Substitutions in a nanobody against a Bacillota phage protein

The target is a phage protein from Bacillota: MLKQKTVKINGKEFTIQRIPFKSYMDMIDRHSNKYGILMKSPYIEELFKHCVINPKIKMSDFDDDFETAGKLVNEIESFLQTKVNPSSSEKESKE

The starting nanobody, numbered sequentially along its chain, is: QVQLVESGGGLVQPGRSLRLSCAASGYDSTFSYMAWYRQAPGKQRELVASIFLNGYTRYADSVKGRFTISRDNGKNTVYLQMNSLKPEDTAVYYCNVLWGVYWGQGTQVTVSS

The two are predicted to dock like this:
Amino acid sequence: MLKQKTVKINGKEFTIQRIPFKSYMDMIDRHSNKYGILMKSPYIEELFKHCVINPKIKMSDFDDDFETAGKLVNEIESFLQTKVNPSSSEKESKE
Amino acid sequence: QVQLVESGGGLVQPGRSLRLSCAASGYDSTFSYMAWYRQAPGKQRELVASIFLNGYTRYADSVKGRFTISRDNGKNTVYLQMNSLKPEDTAVYYCNVLWGVYWGQGTQVTVSS
């Protein structure tokens, strides 16, 4: 069972879910060009599809709010890359 | 209002070393992904090195064995140690966080004999 947590970004709540780290690394490799530049749109779309459980979001929801999208990606990536203790809170994700 | 400030660039002779730093401010969390890119005149910007919170790193083939990326999470700072510099390393080096949402202004590195 993959772990989930809820985060609050700019007044909005998102429920996010872990995926295997290798799956995440493969996602990055799949969307990188030959110069090592990540093709952000397809990467973020795939990341949101697999890791954002609630609410249902589309890339276009962030057309006027790139900062929220970037912070959401950061929260997902941090969740995937760090050890998760039995209880979670927004405070712990900042500390 | 994330701000990125690069430092450590300069003019050096081939074979010398430089250490780049990029300090991030205005963000109240640790960045999951931090990276150095570079752009030479007339070239596309390219990844030099990247580093994740768990310590996983990636390097462009052209810099492997010569450059080392590292980070200080307490300071939200990423470093690039550049050893055995070559003229082809000449470029503006850019710090990047949040997968391209924030970029620094860049620091010039010039390697010439």
């Amino acid at each position: 069972m993959l772990k989930q947590k809820t985060v609050k970004i700019n007044g909005k709540e998102f429920t996010i879910q872990r995926i295997p780290f290798k799956s995440y690394m493969d996602m990055i490799d799949r969307h990188s060009n030959k110069y090592g530049i990540l093709m952000k749109s397809p990467y973020i779309e795939e990341l949101f599809k697999h890791c954002v459980i609630n609410p249902k979001i589309k890339m276009s929801d962030f057309d006027d709010d790139f900062e929220t999208a970037g912070k959401l990606v950061n929260e997902i990536e941090s969740f995937l890359q760090t050890k998760v203790n039995p209880s979670s809170s927004e405070k712990e994700s900042k500390e | 209002q994330v701000q990125l400030v690069e430092s450590g660039g300069g003019l050096v002779q081939p074979g010398r070393s430089l250490r780049l730093s990029c300090a991030a401010s205005g963000y109240d969390s640790t960045f999951s992904y931090m990276a150095w890119y570079r752009q030479a005149p007339g070239k596309q910007r390219e990844l030099v090195a990247s580093i994740f919170l768990n310590g996983y790193t990636r390097y462009a083939d052209s810099v492997k064995g010569r450059f080392t990326i590292s980070r200080d999470n307490g300071k939200n700072t990423v470093y690039l140690q550049m050893n055995s510099l070559k003229p082809e390393d000449t470029a503006v080096y850019y710090c990047n966080v949040l997968w391209g949402v924030y970029w620094g202004q860049g620091t010039q590195v010039t390697v010439s004999s």

All structures and effects on binding described here come from computation, not experiment.

What does S29K do in the nanobody's first binding loop, CDR1? The modelled interface improves, and this mutant becomes the running best. Serine only grazes target E75, whereas the longer, positively charged lysine forms a salt bridge with it. That pairing probably helps, though the pose also shifts: binder S32, for instance, trades a hydrogen bond to target N74 for one to Q81.

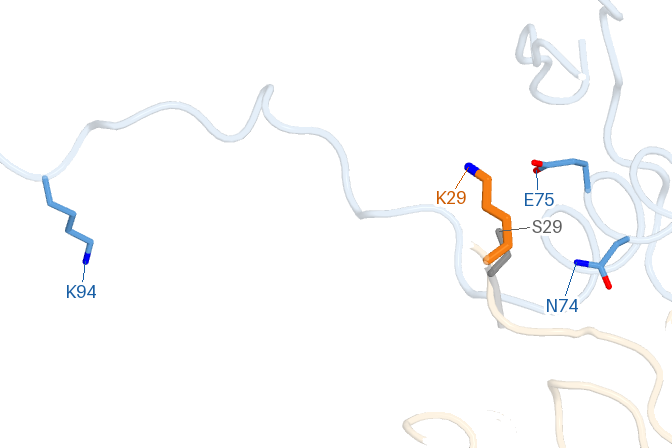
S29K, with the old side chain in gray, the new one in orange and target N74, E75 and K94 in blue. Throughout, dashed lines are the polar contacts of just the one model drawn; the text follows the consensus of the predictions, so the two can differ.

How does S32H fare in the same loop? It is predicted to impair binding severely. The binder's serine hydrogen-bonds to target E77 and Q81 while its backbone bonds to N74. With histidine, the nanobody cannot be placed reliably, perhaps because a ring will not fit so close to the target.

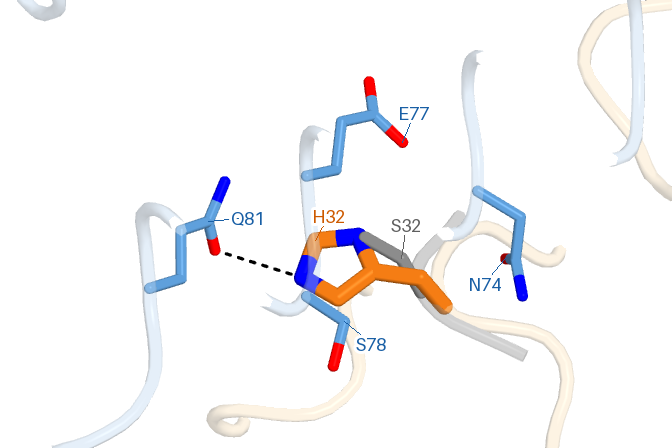
S32H beside target N74, E77, S78 and Q81.

What about Y33I, next door? The predicted effect is negative. Tyrosine lightly touches target N74 and E77, and isoleucine makes only faint contacts too. However, the pose shifts, and binder S32 and R58 lose hydrogen bonds while others form to target N74. The tyrosine may matter indirectly, by supporting the loop.

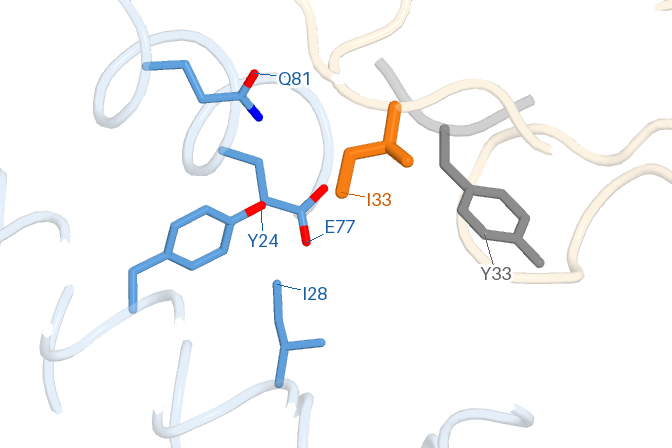
Y33I with target Y24, I28, E77 and Q81.

What happens when K29L and S32Y come together? This mutant is a far poorer predicted binder. Leucine cannot keep the salt bridge to target E75, and tyrosine puts bulk where serine meets E77. No dependable pose emerges, and either substitution could be responsible.

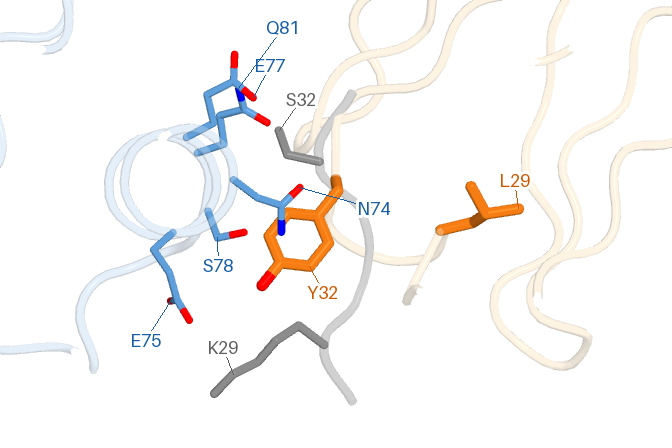
K29L and S32Y overlaid on the earlier pose, with target N74, E75, E77, S78 and Q81.

Does S32K suit the site? Its predicted effect is strongly negative. Lysine could in principle pair with target E77, the serine's partner, but the complex has no convincing arrangement. As with histidine, size may be the obstacle.

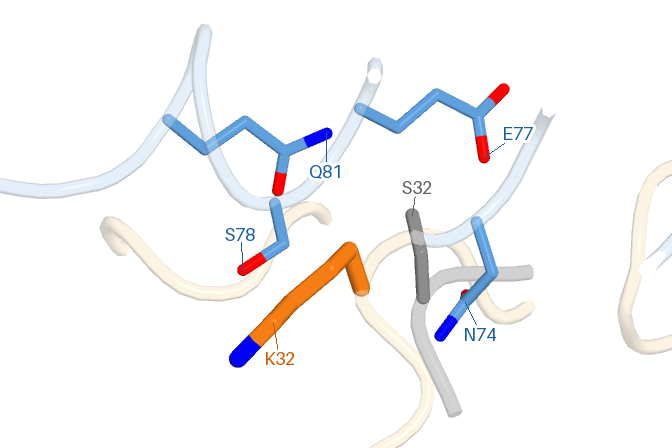
S32K near target N74, E77, S78 and Q81.

What does W99V do in CDR3? The modelled interface deteriorates sharply. Tryptophan rests against target L38, K40, Y43, I44, V73 and E77, and hydrogen-bonds to E77. Valine yields no reliable pose, presumably because it can neither span that surface nor supply the bond.

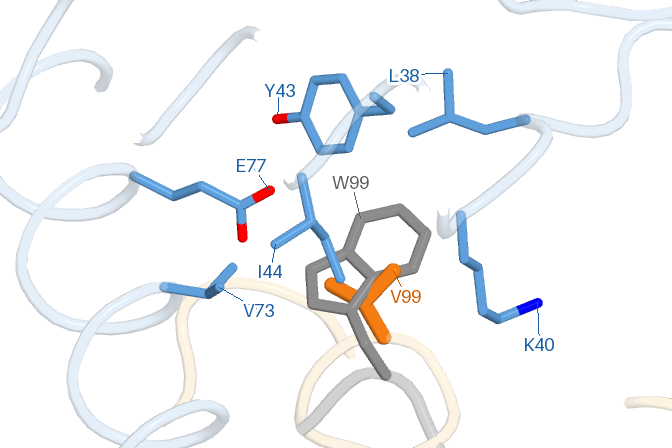
W99V among target L38, K40, Y43, I44, V73 and E77.

How do S32V and V101L fare as a pair? They are predicted to be very harmful. Valine removes the hydroxyl that serves target E77 and Q81, while leucine enlarges a side chain lying against target F66. The placement becomes uncertain, and the two effects cannot be separated.

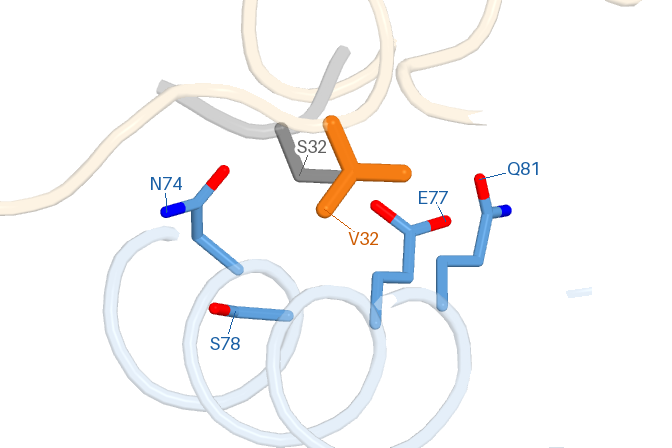
S32V with target N74, E77, S78 and Q81.

Can a charge serve in CDR3, as in W99K? The mutant is a poorer predicted binder. In a shifted pose, lysine keeps contact with target L38 and Y43, forms a salt bridge with E77 and hydrogen-bonds to Y24, but gives up tryptophan's packing against K40, I44 and V73. Its long chain seems a partial replacement for the broad ring.

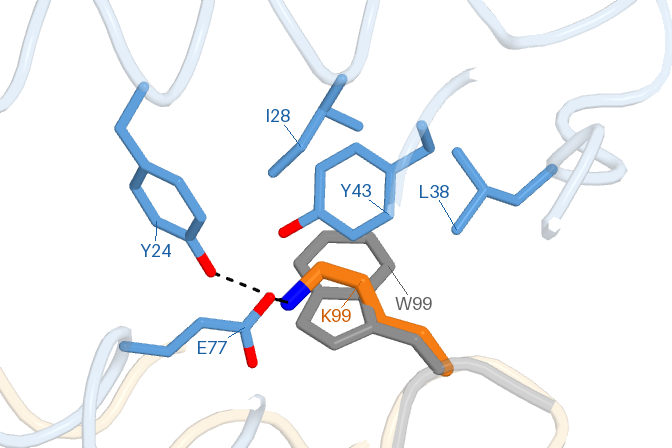
W99K, with the old binder overlaid on the new pose, near target Y24, I28, L38, Y43 and E77.

What comes of combining S32F and L98G? The predicted effect is heavily negative. Phenylalanine cannot make serine's side-chain hydrogen bonds, and glycine removes the side chain that lies on target G70 and N74. Both are plausible costs, but there is no trustworthy pose to inspect.

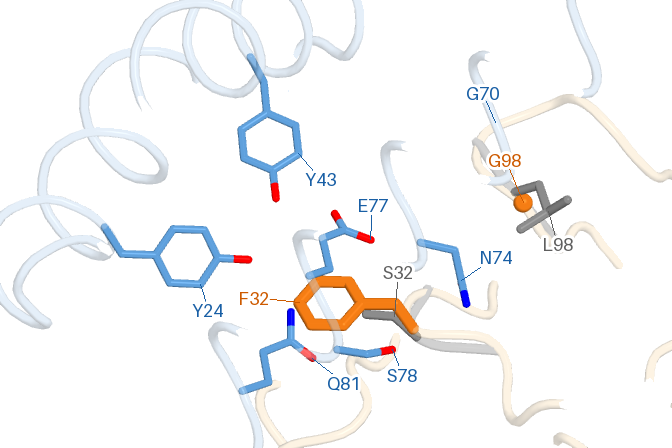
S32F and L98G overlaid on the earlier pose, with target Y24, Y43, G70, N74, E77, S78 and Q81.

How does CDR1 respond to F31P? The modelled interface deteriorates. Both residues merely brush target N74. Elsewhere, binder W99 loses contact with target V73, and binder Y27 gains a hydrogen bond to N74. These small changes do not clearly explain the result.

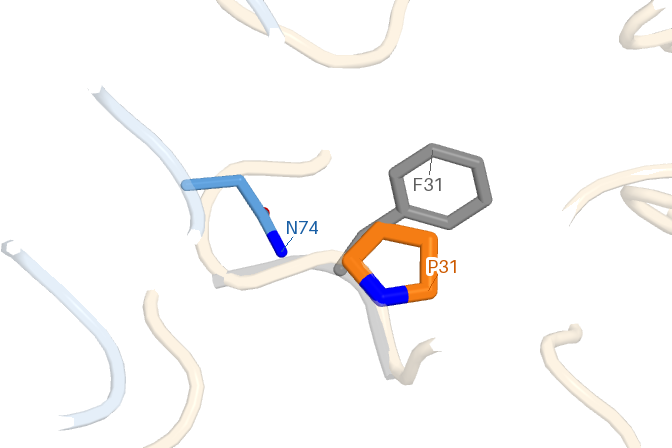
F31P beside target N74.

What does N54F do in CDR2? It is predicted to improve binding greatly, and it joins S29K in the running best. Asparagine leans only on target Q81, whereas phenylalanine also reaches Y24 and M25. Covering those aromatic and nonpolar side chains probably drives the gain. Binder F52 also picks up target Y43, and binder Y27 regains its hydrogen bond to N74.

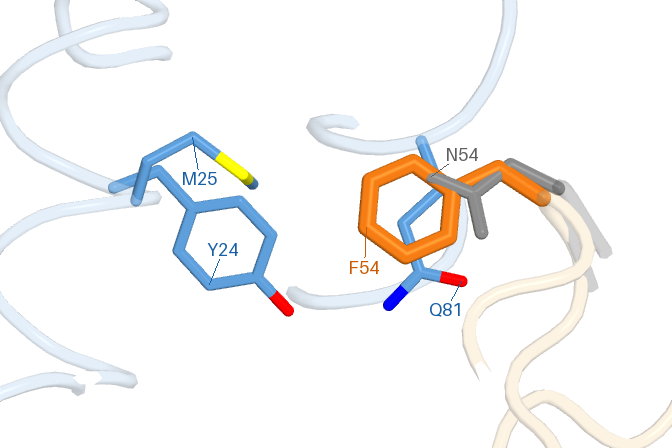
N54F with target Y24, M25 and Q81.

Does T30G make a difference? It is predicted to be harmful. The backbone hydrogen bond to target N74 survives, but binder Y27 and R58 each lose a hydrogen bond, and binder V101 leaves target F66. Glycine's flexibility may loosen the loop.

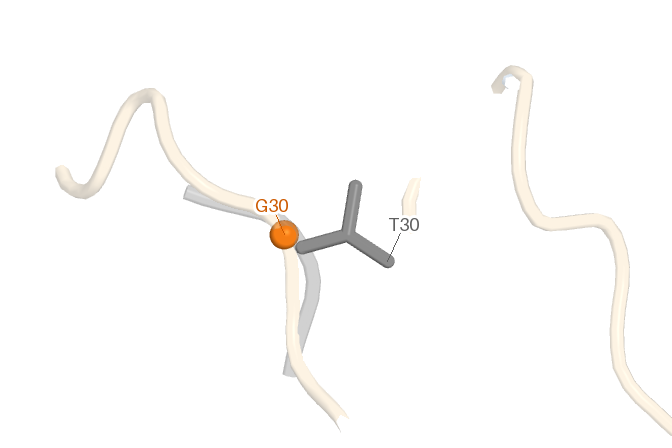
T30G, with no target residue close enough to be drawn.

What about F31A together with L98Y? The mutant is a much poorer predicted binder, with no dependable pose. Alanine removes a ring that hardly meets the target, while tyrosine adds bulk where leucine sits against target G70 and N74. Lost loop support, crowding or both could be at work.

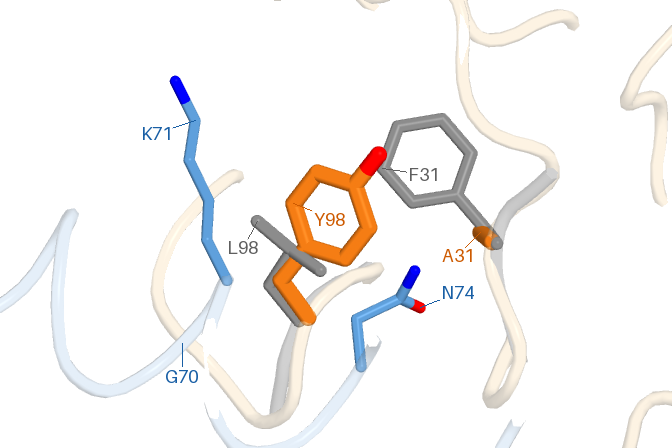
F31A and L98Y near target G70, K71 and N74.

How does L98K fare alone? It is predicted to impair binding greatly, and the nanobody's placement is again uncertain. Leucine's nonpolar contact with target G70 and N74 appears hard to replace, and lysine would bring a positive charge near target K71.

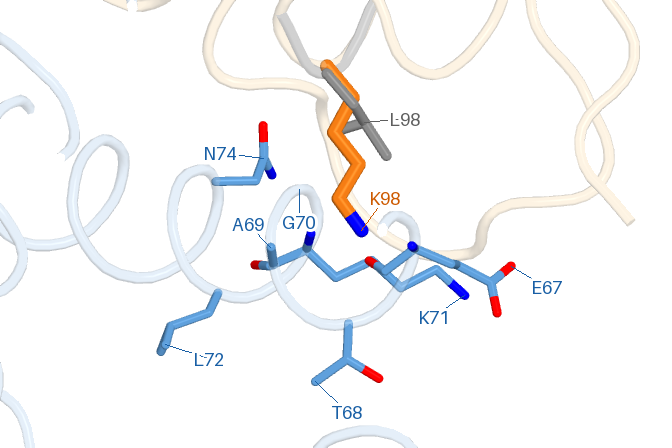
L98K overlaid on the earlier pose, with target E67, T68, A69, G70, K71, L72 and N74.

What follows from Y33P? The modelled interface deteriorates badly, leaving no credible pose. Tyrosine's faint contacts with target N74 and E77 cannot account for this. Together with Y33I, the result suggests that the ring helps maintain the binder's own shape.

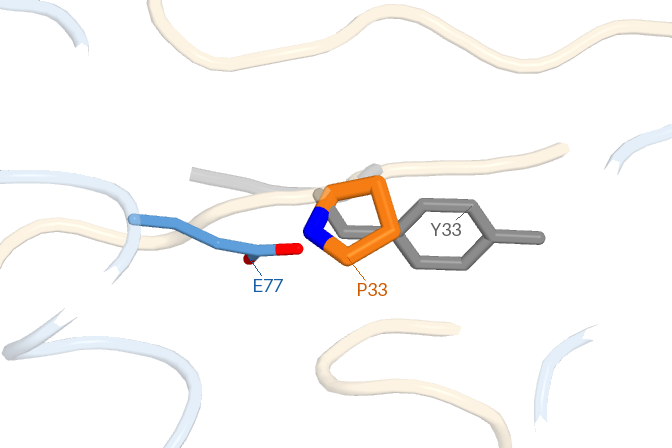
Y33P overlaid on the earlier pose, beside target E77.

What do F52Y and W99D do together? Their predicted effect is strongly negative. Tyrosine hydrogen-bonds to target K40 but lacks phenylalanine's packing against L38 and Y43. Aspartate forms a salt bridge with K40, yet surrenders most of tryptophan's contacts and sits near the like charge of target E77. The new polar bonds apparently cannot offset those costs.

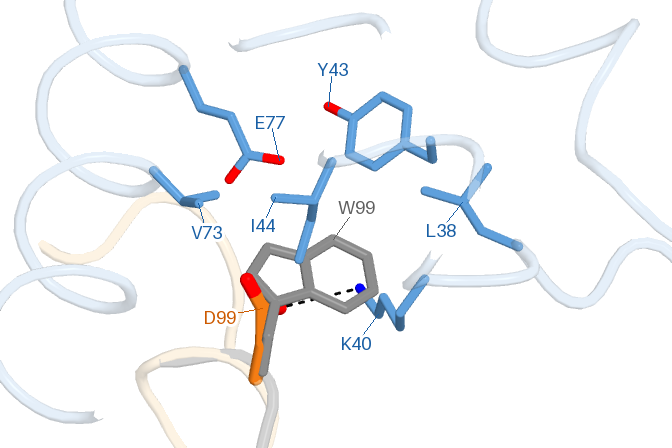
W99D among target L38, K40, Y43, I44, V73 and E77.

How does F31S compare with the running best? It is a far poorer predicted binder and cannot be positioned reliably. Phenylalanine's glancing contact with target N74 offers little explanation. Since proline is also unfavorable here, the ring may help organize CDR1.

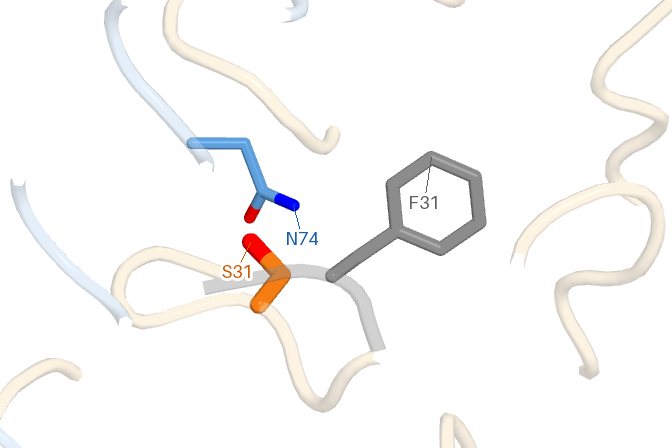
F31S next to target N74.

What happens with L53I and R58F in CDR2? The modelled interface improves, and both enter the running best. Isoleucine keeps the backbone hydrogen bond to target Q81 and the contact with T82, and now rests on Q81 instead of S78. Phenylalanine exchanges arginine's hydrogen bonds to the target's S32 and G36 for packing against its nonpolar I28 and L38. That is a plausible chemical match, but neither substitution is tested alone.

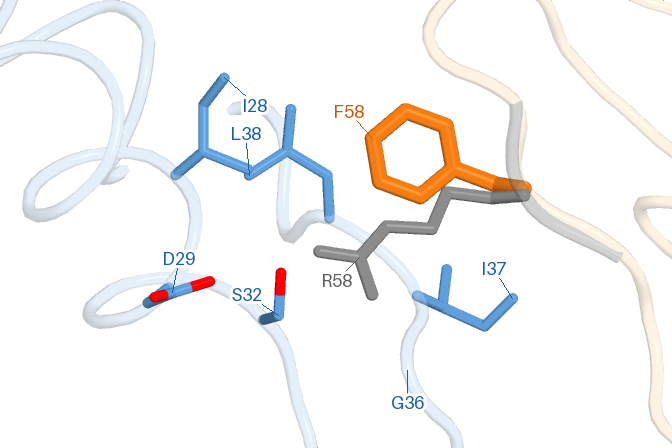
R58F with target I28, D29, S32, G36, I37 and L38.

The best design overall carries S29K, L53I, N54F and R58F, has a confidently modelled interface, and is a far better predicted binder than the start: QVQLVESGGGLVQPGRSLRLSCAASGYDKTFSYMAWYRQAPGKQRELVASIFIFGYTFYADSVKGRFTISRDNGKNTVYLQMNSLKPEDTAVYYCNVLWGVYWGQGTQVTVSS

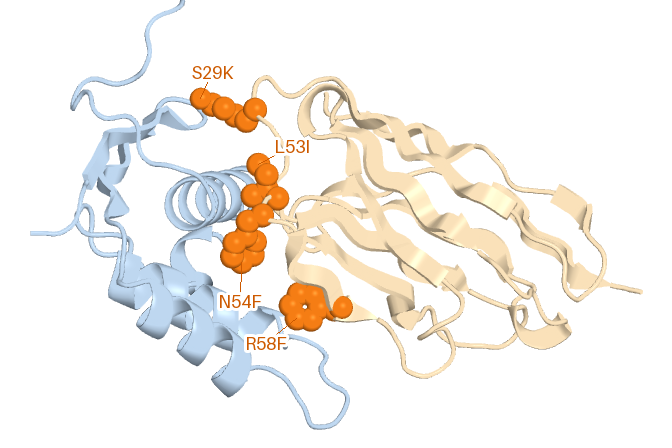
The final complex, with the target in pale blue, the binder in pale orange and the substituted side chains as orange spheres.

For this target, the predictions favor a binder that covers nonpolar patches while preserving a few close polar contacts. On the binder, that means tryptophan at 99 for the broad surface around target L38, Y43 and V73, leucine at 98 against G70 and N74, and phenylalanine at 54 over Y24 and M25. Binder F52 adds to the packing, and I53 and F58 are favored as a pair. In CDR1, the predictions prefer a small serine at 32 to hydrogen-bond with target E77, and lysine at 29 to pair with E75.

They argue against enlarging binder S32, shrinking W99, or placing a charge at 98 or 99, even where a salt bridge forms. They also favor keeping binder T30, F31 and Y33, whose side chains do little at the target's surface but may hold the loop in shape.